# Computational notebook: a nanobody against a Streptomyces HEAT repeat protein

Target, a HEAT repeat protein from Streptomyces (possibly one domain of it): MAADPSPALGEALRHLARAVGRYEDDASYADGHDRWALYRAAMDTPAALPFLFDAVSLEPDGPLASGVVGDVLERVPGDERERWVGILPPAVRGFSARRARDLGVLESLEQGAVPAAAVDDLIDGWSDWLQGRAVGATADQDVLRVVSRKGRTKRIRQAAVDALRHR

Starting binder, a nanobody: EVQLVESGGGLVQPGGSLRLSCAASGRTLDNYLFGWFRQAPGQEREFVALIDWDDGYADYSDSAKGRFTISRDNAKNTVYLQMNSLKPEDTGVYFCAAWRFGRRGEFYWGQGTQVTVSS

Here is the predicted structure of the unmutated complex.
């Protein structure tokens, strides 16, 4: 599990550490949890995001890289999400791309830009994650009625019913 | 903390099959992704497959597509990798991992199980 970073990753980590004010001459970053702490700090430092991108693109720990990208997708504009998904290995890329698209749908629901007829047509293809999050994202009662009827699980359908009653 | 224990590895002839298990314990697994990875000697550890614990969505590397199936049993807190049509290049140590997509740096590795495909 612990292994010294490649030379390229080591250099990228040093640049990232400087960008977030955490540079240490002797830091090896062989432990993925030490790298995570650095990546986490970078997410709170917008000027560090390009350095974070470079480091994560070289990250050998797939779960670690996947987790970081998942957090970043919620912090960047929708038009940057495909780029961040693209640095992940193919086996994770499908899931990550699905989540990026789901986030876009949630943003459209928040804006009132998705008619209930479109939701009715599309909801069977939505992930459980998206169906559940849609209840909190939409103010459109007709969308909520669709979710209350077509939501995949009892929990999702009941959440939509509860949201309709709080009007 | 999540603890992961792999089992089911072994020696098998080309064309054979194996089923790996990854038993998880320590806490509830809602919102976790699970993955299988493998590492051949002298090579980097690579993704083989993942599954979303909550809804069962699965994805695969190109080399695994069509031959391997990842699945889970929520009641047993266990993830499986069914490996069919095994080839010598599938030889390696197979690791189970669990993590959250986007939260707290919660990622965990199992100790690995050896798979050897040899005539």

Every structure and every outcome here is computed, not measured. Numbering runs sequentially along each chain as shown.

The site lies mostly on target helices. Target Phe95 is its nonpolar centre, touched by binder Leu33, Leu50, Asp52, Tyr57 and Phe101. Nearby, binder Trp99 and Phe37 meet target Pro63, while Phe107 covers target Trp36 and Leu64. Charge matters too: binder Asp55 pairs with target Arg98 but sits close to target Asp128. The starting binder is the first incumbent, and each variant is compared with the incumbent of its moment.

## 1. Positions 33, 59, 101 and 107

The variant combines p.Leu33Phe, p.Asp59Asn, p.Phe101Val and p.Phe107Asp. It is predicted to be strongly deleterious, and the incumbent stays. In the incumbent, Leu33 (CDR1) packs against target Phe95, Asp59 (CDR2) grazes Gly94, and Phe101 (CDR3) fills a pocket lined by Ser66, Gly70, Phe95, Ser96 and Arg99. Phe107 (CDR3) covers Gly32, His33, Trp36 and Leu64. The variant has no reliable modelled placement, so its new contacts are unknown. One plausible factor is Asp107, which puts a charge where an aromatic ring met a largely nonpolar patch.

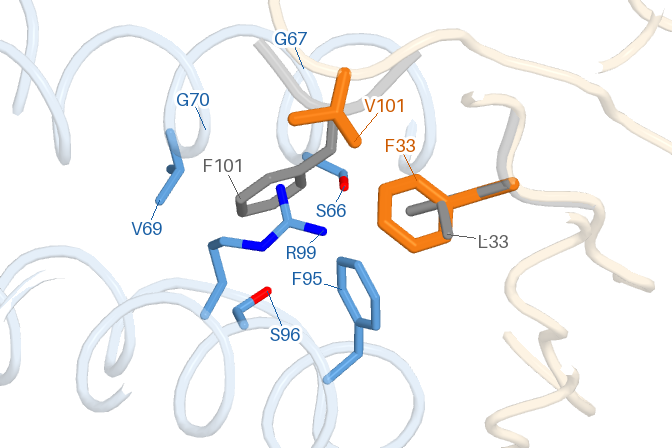
Close-up of p.Phe101Val and p.Leu33Phe laid onto the earlier design's pose, with old side chains gray, new ones orange and target residues including Ser66, Gly70, Phe95 and Arg99 blue. Each close-up shows one of several predicted models, with close polar atoms joined by dashes; the text follows the consensus of the predictions, so the two can differ.

## 2. Positions 33, 52, 59 and 105

Here p.Leu33Arg, p.Asp52Phe, p.Asp59Ser and p.Gly105Arg enter together. This variant, too, is predicted to be strongly deleterious; the incumbent is unchanged. Leu33 and Asp52 (CDR2) both lie against target Phe95, while Asp59 and Gly105 (CDR3) make only marginal contact, with Gly94 and Trp36. The model is not sure where the altered binder sits. Arg33 may contribute, since a charged side chain is a poor replacement for leucine against a nonpolar ring.

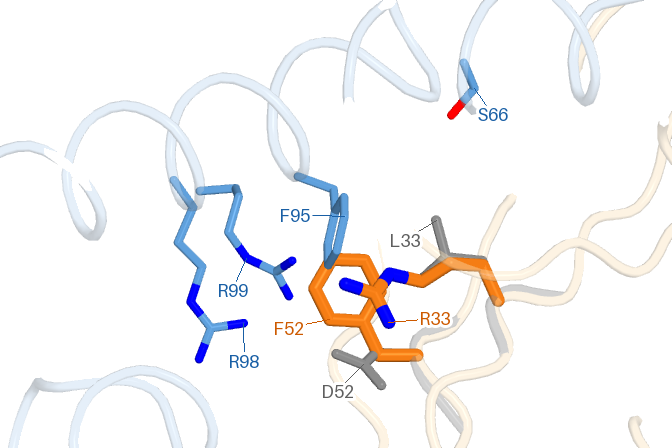
Close-up of p.Asp52Phe and p.Leu33Arg laid onto the earlier design's pose, with target Ser66, Phe95, Arg98 and Arg99.

## 3. Positions 31 and 107

The substitutions are p.Asn31Asp and p.Phe107Pro. Together they are predicted to be beneficial, and the variant becomes the incumbent. Residue 31 (CDR1) has no steady target contact before or after. Pro107 gives up Phe107's contacts with target Gly32, His33 and Trp36 but keeps Leu64 and gains Pro63. Neighbouring Glu106 now hydrogen-bonds to His33 and packs against Trp36. Perhaps the smaller proline leaves room for Glu106 there, though the pair was not tested separately.

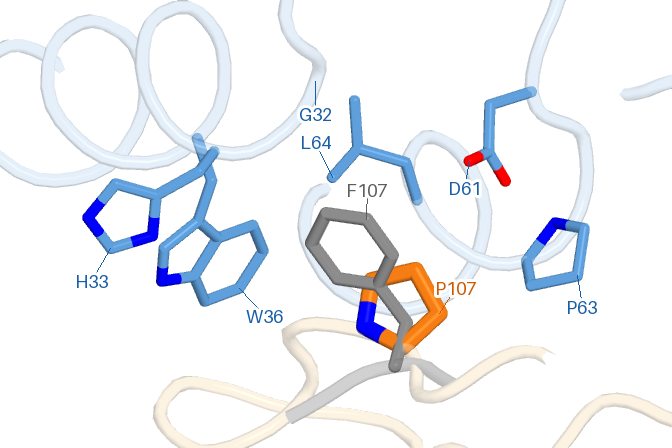
Close-up of p.Phe107Pro, with target His33, Trp36, Pro63 and Leu64.

## 4. Positions 33, 52, 99 and 101

This variant carries p.Leu33Gln, p.Asp52Ile, p.Trp99Tyr and p.Phe101Met. The change is predicted to be strongly deleterious and is not carried forward. Leu33 and Asp52 touch target Phe95; Trp99 (CDR3) packs on Pro63 and Ser66 and hydrogen-bonds to Ser66; Phe101 now also reaches Val69 and Leu73. No trustworthy arrangement emerges for the replacements. A possible reason is that polar Gln33 suits Phe95 less well than leucine does, but four changes at once leave the cause open.

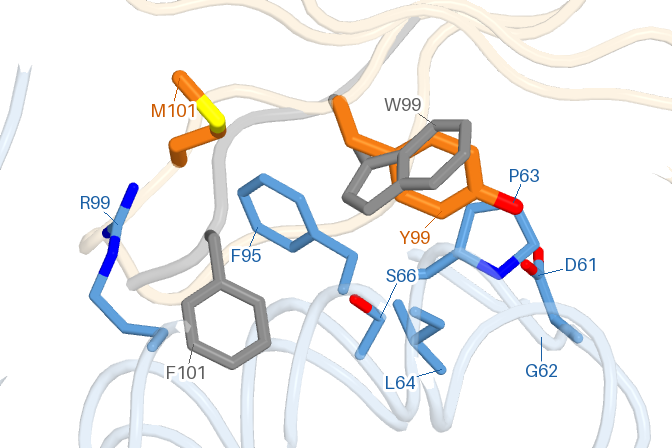
Close-up of p.Phe101Met and p.Trp99Tyr laid onto the earlier design's pose, with target Pro63, Ser66, Phe95 and Arg99.

## 5. Positions 102, 105 and 106

Three neighbours in CDR3 change: p.Gly102Pro, p.Gly105Ile and p.Glu106Ala. The result is predicted to be strongly deleterious, so the incumbent holds. Gly102 shares a backbone-to-backbone hydrogen bond with target Gly67, Gly105 skims Trp36, Pro63 and Gly67, and Glu106 bonds to His33 while packing on Trp36. The variant's own interface cannot be read with confidence. Proline is far stiffer than glycine, which may stop the loop from adopting its shape at position 102.

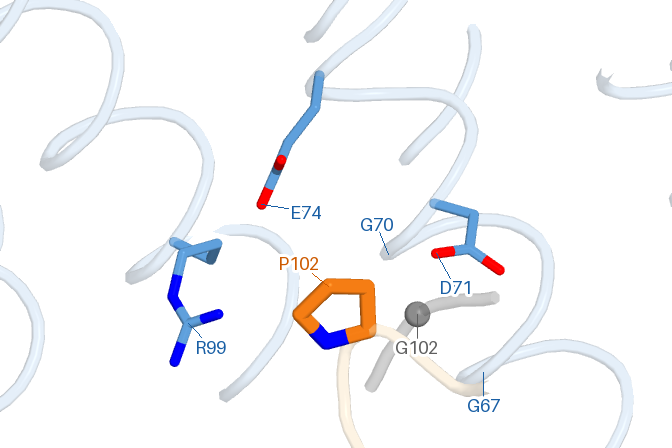
Close-up of p.Gly102Pro, with target Gly67, Gly70, Asp71, Glu74 and Arg99.

## 6. Positions 59 and 105

The pair is p.Asp59Tyr with p.Gly105Ser. It is predicted to be strongly deleterious, and the incumbent remains. Neither original residue does much: Asp59 brushes target Ala91 and Gly94, and Gly105 skims Trp36, Pro63 and Gly67. The altered binder has no dependable modelled position. Tyrosine is much larger than aspartate, so crowding beside Ala91 and Gly94 is a possible cause.

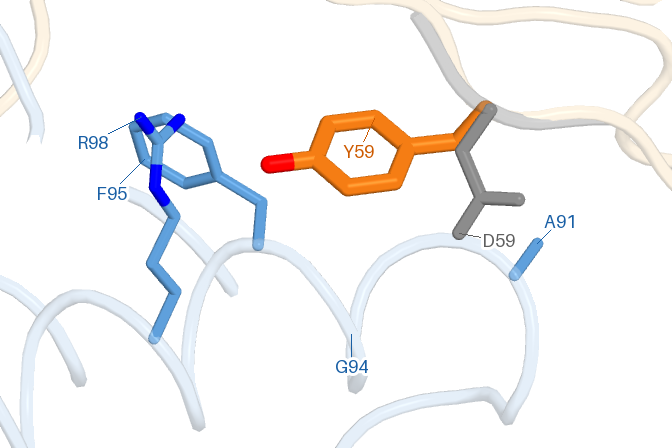
Close-up of p.Asp59Tyr laid onto the earlier design's pose, with target Ala91, Gly94, Phe95 and Arg98.

## 7. Positions 57 and 106

Now p.Tyr57Gly is paired with p.Glu106Pro. The variant is predicted to be deleterious, and the incumbent stays. Tyr57 (CDR2) packs on target Phe95 and Arg98; Gly57 has no steady contact. Pro106 still packs on Trp36 but loses Glu106's hydrogen bond to His33. Losing contacts at both ends of the interface together may be more than this incumbent can absorb.

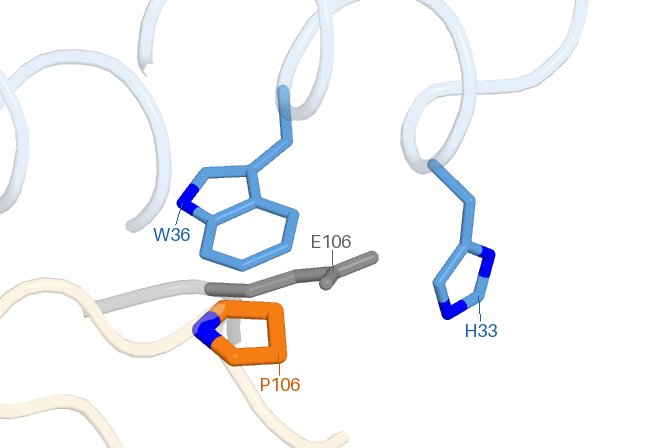
Close-up of p.Glu106Pro, with target His33 and Trp36.

## 8. Positions 101, 102 and 103

Three consecutive CDR3 residues change: p.Phe101Leu, p.Gly102Thr and p.Arg103Asn. This is predicted to be strongly deleterious, and nothing is carried forward. Leu101 keeps target Ser66, Gly70, Phe95 and Arg99 but loses Val69, Leu73 and Ser96, while its backbone bonds to that of Asp71. Thr102 packs on Glu74 in place of Gly102's backbone bond to Gly67. Arg103 had salt bridges to Asp44 and Asp71; Asn103 has only a backbone hydrogen bond to Asp71. Uncharged asparagine probably gives up that charge pairing without broad packing in return.

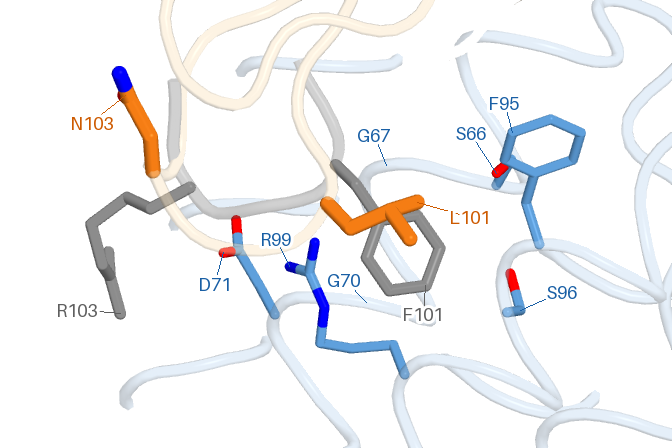
Close-up of p.Phe101Leu and p.Arg103Asn, with target Ser66, Gly67, Asp71, Phe95 and Arg99.

## 9. Positions 50, 101 and 103

The substitutions are p.Leu50Asn, p.Phe101Leu and p.Arg103Leu. Their combined effect is predicted to be neutral, so the incumbent is kept. Leu50 (CDR2) packs on target Val92; Asn50 instead bonds to the backbone of Ala91 and packs on Phe95. Leu101 keeps Ser66, Phe95 and Arg99. Leu103 loses the salt bridges to Asp44 and Asp71 but spreads over Trp36, Tyr39, Arg40, Met43, Gly67, Val68 and Asp71. That wide packing plausibly offsets the lost charge pairing.

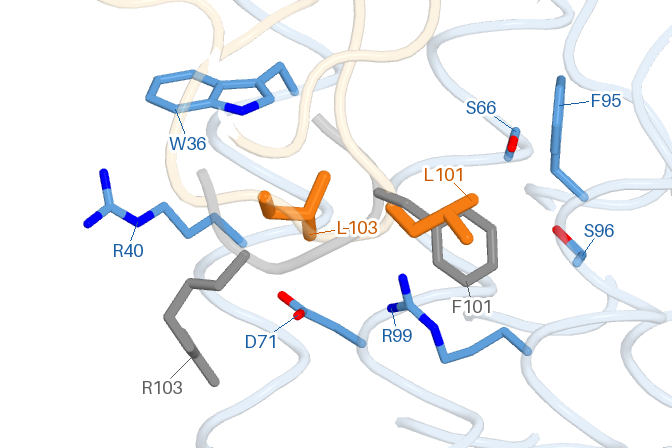
Close-up of p.Arg103Leu and p.Phe101Leu, with target Trp36, Arg40, Asp71, Phe95 and Arg99.

## 10. Positions 101, 104 and 106

This variant joins p.Phe101Leu, p.Arg104Ser and p.Glu106Pro. It is predicted to be beneficial and becomes the incumbent. Leu101 still packs on target Ser66, Gly70, Phe95 and Arg99, and its backbone bonds to Arg99. Arg104 had merely skimmed Trp36; Ser104 hydrogen-bonds to Trp36 and Asp71 and packs on Gly67. Pro106 retains the packing on His33 and Trp36 without the old hydrogen bond. Gly102 loses its bond to Gly67. Small, polar Ser104 likely helps by suiting Asp71, though the contributions cannot be separated.

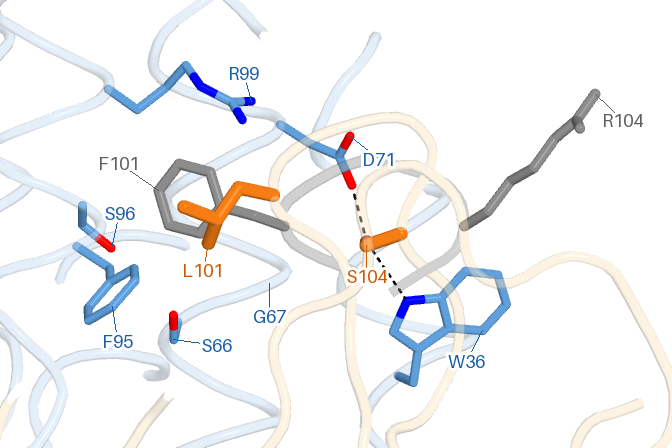
Close-up of p.Phe101Leu and p.Arg104Ser, with target Trp36, Ser66, Asp71, Phe95 and Arg99.

## 11. Positions 33, 55, 101 and 107

Four substitutions come together: p.Leu33Met, p.Asp55Glu, p.Leu101Ile and p.Pro107Glu. They are predicted to be strongly deleterious, leaving the incumbent in place. Leu33 packs on target Phe95, Asp55 (CDR2) pairs with Arg98 and bonds to the backbone of Asp128, Leu101 sits among Ser66, Gly70, Phe95 and Arg99, and Pro107 rests on Pro63 and Leu64. The model offers no firm position for the new side chains. Glu107 may be one problem, as it brings a charge to nonpolar Pro63 and Leu64.

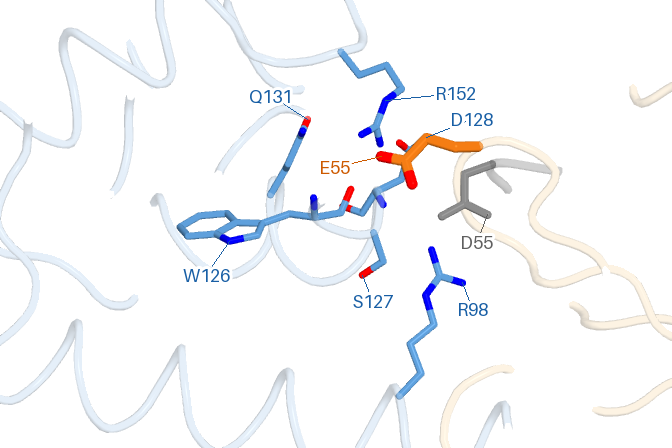
Close-up of p.Asp55Glu laid onto the earlier design's pose, with target Arg98, Asp128 and Arg152.

## 12. Positions 33, 50, 57 and 102

The set is p.Leu33Pro, p.Leu50Asn, p.Tyr57Met and p.Gly102Arg. It is predicted to be deleterious, and the incumbent stands. Pro33 and Asn50 still pack on target Phe95, and Asn50 adds a bond to the backbone of Ala91. Met57 only grazes Arg98, whereas Tyr57 packed on both Phe95 and Arg98. Arg102 forms a salt bridge with Glu74 but lies close to Arg133, while Asp55 loses its contacts with Asp128. Repulsion from Arg133 may blunt the gain at Glu74.

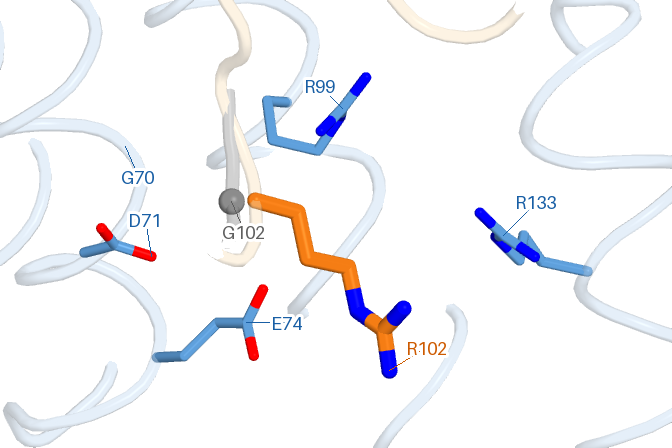
Close-up of p.Gly102Arg, with target Asp71, Glu74, Arg99 and Arg133.

## 13. Positions 51 and 105

Two changes are made, p.Ile51Gly in CDR2 and p.Gly105Arg in CDR3. The variant is predicted to be strongly deleterious, and the incumbent is retained. Ile51 only brushes target Phe95, and Gly51 has no steady contact; Arg105 skims Trp36 just as Gly105 did. The larger losses are indirect: Leu50 no longer packs on Phe95, Leu101 loses its backbone bond to Arg99, and Ser104 leaves Gly67. Glycine's missing bulk and added flexibility may disturb Leu50 next door.

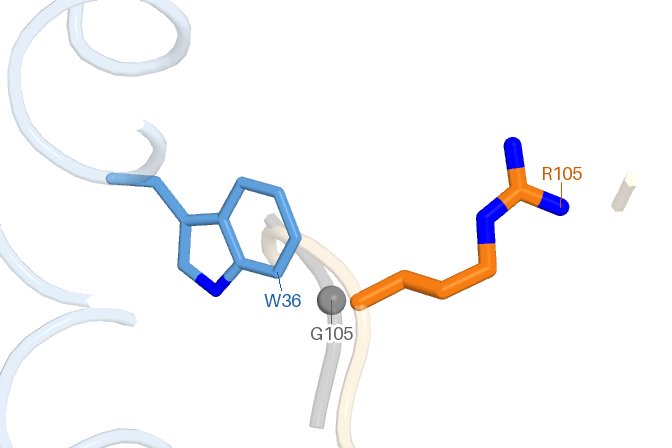
Close-up of p.Gly105Arg, with target Trp36.

## 14. Positions 52, 55, 59 and 102

The variant contains p.Asp52Gly, p.Asp55Ser, p.Asp59Ser and p.Gly102Lys. This combination is predicted to be deleterious, and the incumbent is unchanged. Asp52 and Asp55 both form salt bridges with target Arg98; Gly52 merely grazes Phe95, and Ser55 and Ser59 touch nothing steadily. Lys102 gains a salt bridge with Glu74 but sits near Arg133. Removing two acids that face Arg98 is the likeliest cost.

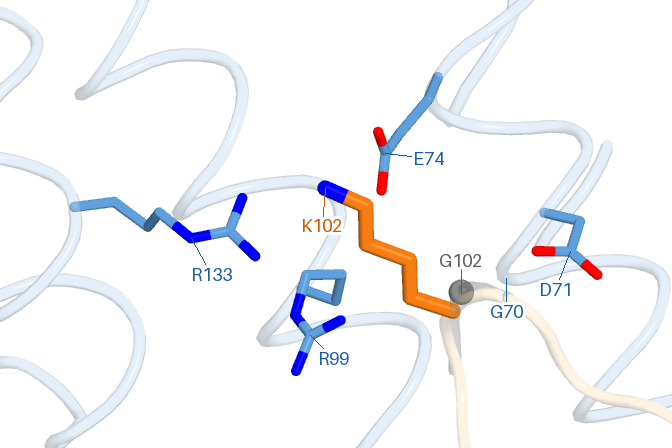
Close-up of p.Gly102Lys, with target Asp71, Glu74, Arg99 and Arg133.

## 15. Positions 57 and 105

Here p.Tyr57Gly comes with p.Gly105Ser. The pair is predicted to be neutral, and the incumbent is kept. Gly57 only grazes target Phe95, where Tyr57 packed on Phe95 and Arg98. Ser105 skims Trp36 and Asp71. Asp55 loses its contacts with Asp128, including a hydrogen bond to its backbone, while Ser104 gains packing on Arg40. Moving Asp55 away from the like charge of Asp128 may help balance the lost contacts.

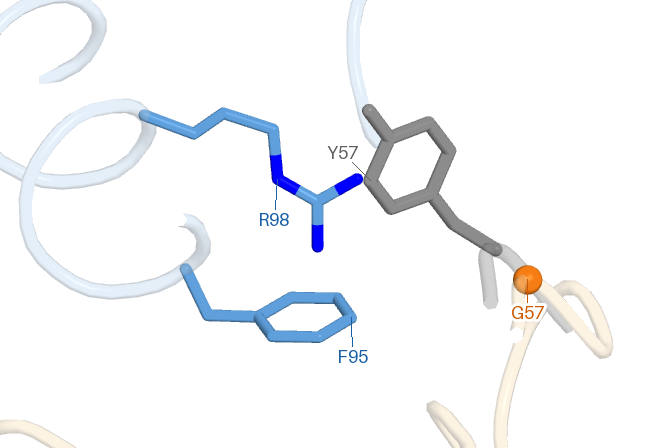
Close-up of p.Tyr57Gly, with target Phe95 and Arg98.

## 16. Positions 50, 57, 104 and 105

The substitutions are p.Leu50Ile, p.Tyr57Gly, p.Ser104Arg and p.Gly105Ser. Together they are predicted to be beneficial, and the variant becomes the incumbent. Ile50 still packs on target Phe95, and Gly57 grazes it. Arg104 gives up Ser104's side-chain bonds to Trp36 and Asp71 for a salt bridge with Asp44, despite nearby Arg40 and Arg75; its backbone still bonds to Asp71. Elsewhere, Asp31 now pairs with Arg99. Since Tyr57Gly and Gly105Ser alone are neutral against the same incumbent, the gain probably depends on Leu50Ile, Ser104Arg or both.

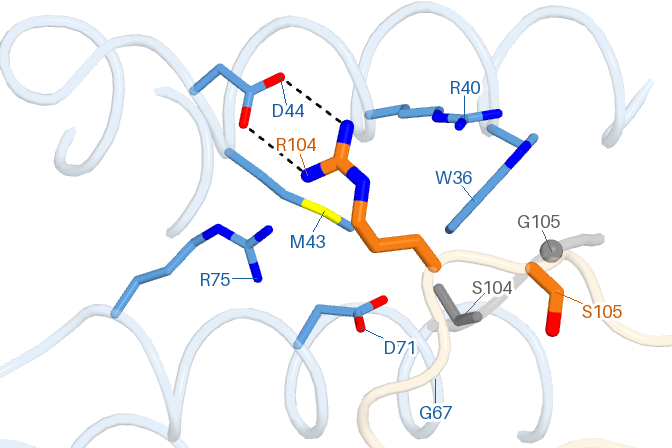
Close-up of p.Ser104Arg and p.Gly105Ser, with target Trp36, Arg40, Asp44, Asp71 and Arg75.

## 17. Positions 54, 97 and 102

The next variant has p.Asp54Ser, p.Ala97Leu and p.Gly102Lys. It is predicted to be strongly deleterious, and the incumbent stays. Asp54 (CDR2) packs on target Asp128, Ala97 (CDR3) on Pro63, and Gly102 lightly touches Gly67, Gly70, Asp71, Glu74 and Arg99. How the variant would sit is unresolved. Leucine is bulkier than alanine, so crowding against Pro63 is one possibility.

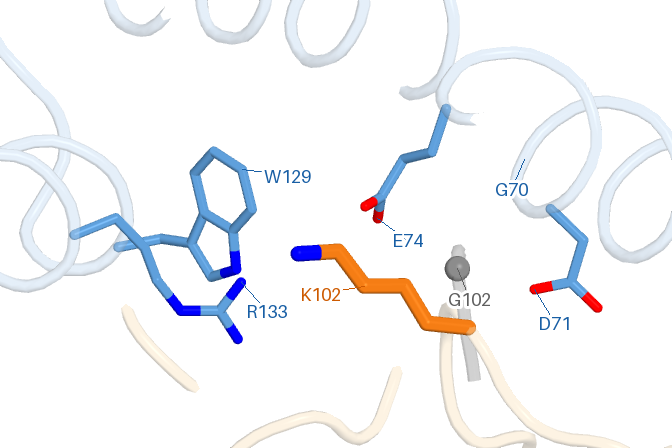
Close-up of p.Gly102Lys, with target Gly70, Asp71, Glu74, Trp129 and Arg133.

## 18. Positions 50, 102 and 107

This variant brings in p.Ile50Leu, p.Gly102Asp and p.Pro107Leu. The set is predicted to be strongly deleterious, and the incumbent is again retained. Ile50 packs on target Phe95, Pro107 packs on Pro63 and Leu64, and Gly102 makes light contact around Asp71 and Glu74. The replacements cannot be placed with confidence. Asp102 may suffer repulsion from those two target acids.

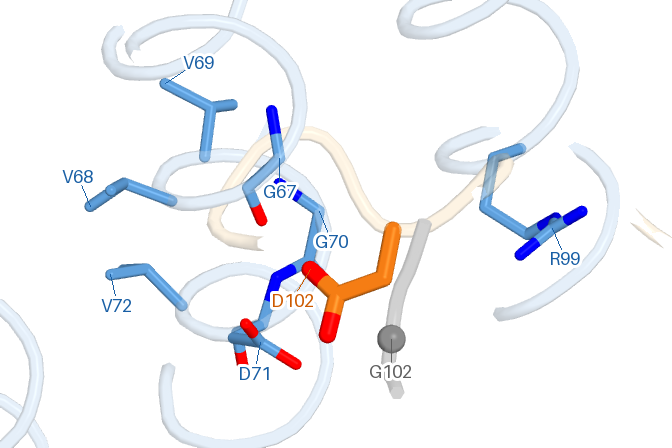
Close-up of p.Gly102Asp laid onto the earlier design's pose, with target Gly67, Gly70, Asp71 and Arg99.

## The overall best

The variant from the sixteenth round is the overall best, with a large predicted improvement over the starting binder. It differs by p.Asn31Asp, p.Leu50Ile, p.Tyr57Gly, p.Phe101Leu, p.Gly105Ser, p.Glu106Pro and p.Phe107Pro; position 104 is arginine again.

Final binder: EVQLVESGGGLVQPGGSLRLSCAASGRTLDDYLFGWFRQAPGQEREFVAIIDWDDGGADYSDSAKGRFTISRDNAKNTVYLQMNSLKPEDTGVYFCAAWRLGRRSPPYWGQGTQVTVSS

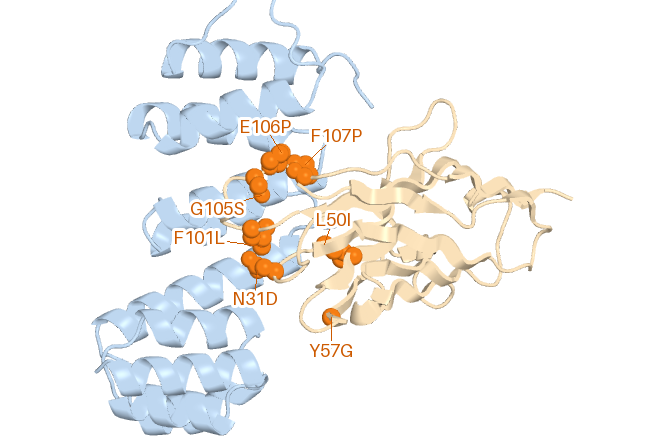
The whole final complex, with the target pale blue, the binder pale orange and the side chains that differ from the start shown as orange spheres.

## What this target wants from a binder

The predictions favor compact, nonpolar side chains around target Phe95: Leu33, Ile50 and Leu101 in the final binder. No replacement at 33 is carried forward, though each was tested alongside others. Leucine at 101 succeeds only in some combinations, and valine, methionine and isoleucine all appear in failed ones.

Acids suit the arginines. Asp52 and Asp55 pair with target Arg98, and Asp31 with Arg99; variants that replace Asp52 or Asp55 all fare worse. At 104, both serine and arginine appear in improved binders, so target Asp44 and Asp71 can be met in more than one way.

Keep Trp99 on target Pro63 and Ser66, and proline at 106 and 107 beside Trp36, Pro63 and Leu64. Acids at 107 appear only in strongly deleterious variants, as does leucine there.

The predictions advise against replacing Gly102: proline, threonine, arginine, lysine and aspartate all occur in losing variants, even where a new salt bridge forms. Position 57 need not be aromatic, since glycine is tolerated in the later binders. As most substitutions were tested in groups, these are leanings rather than rules.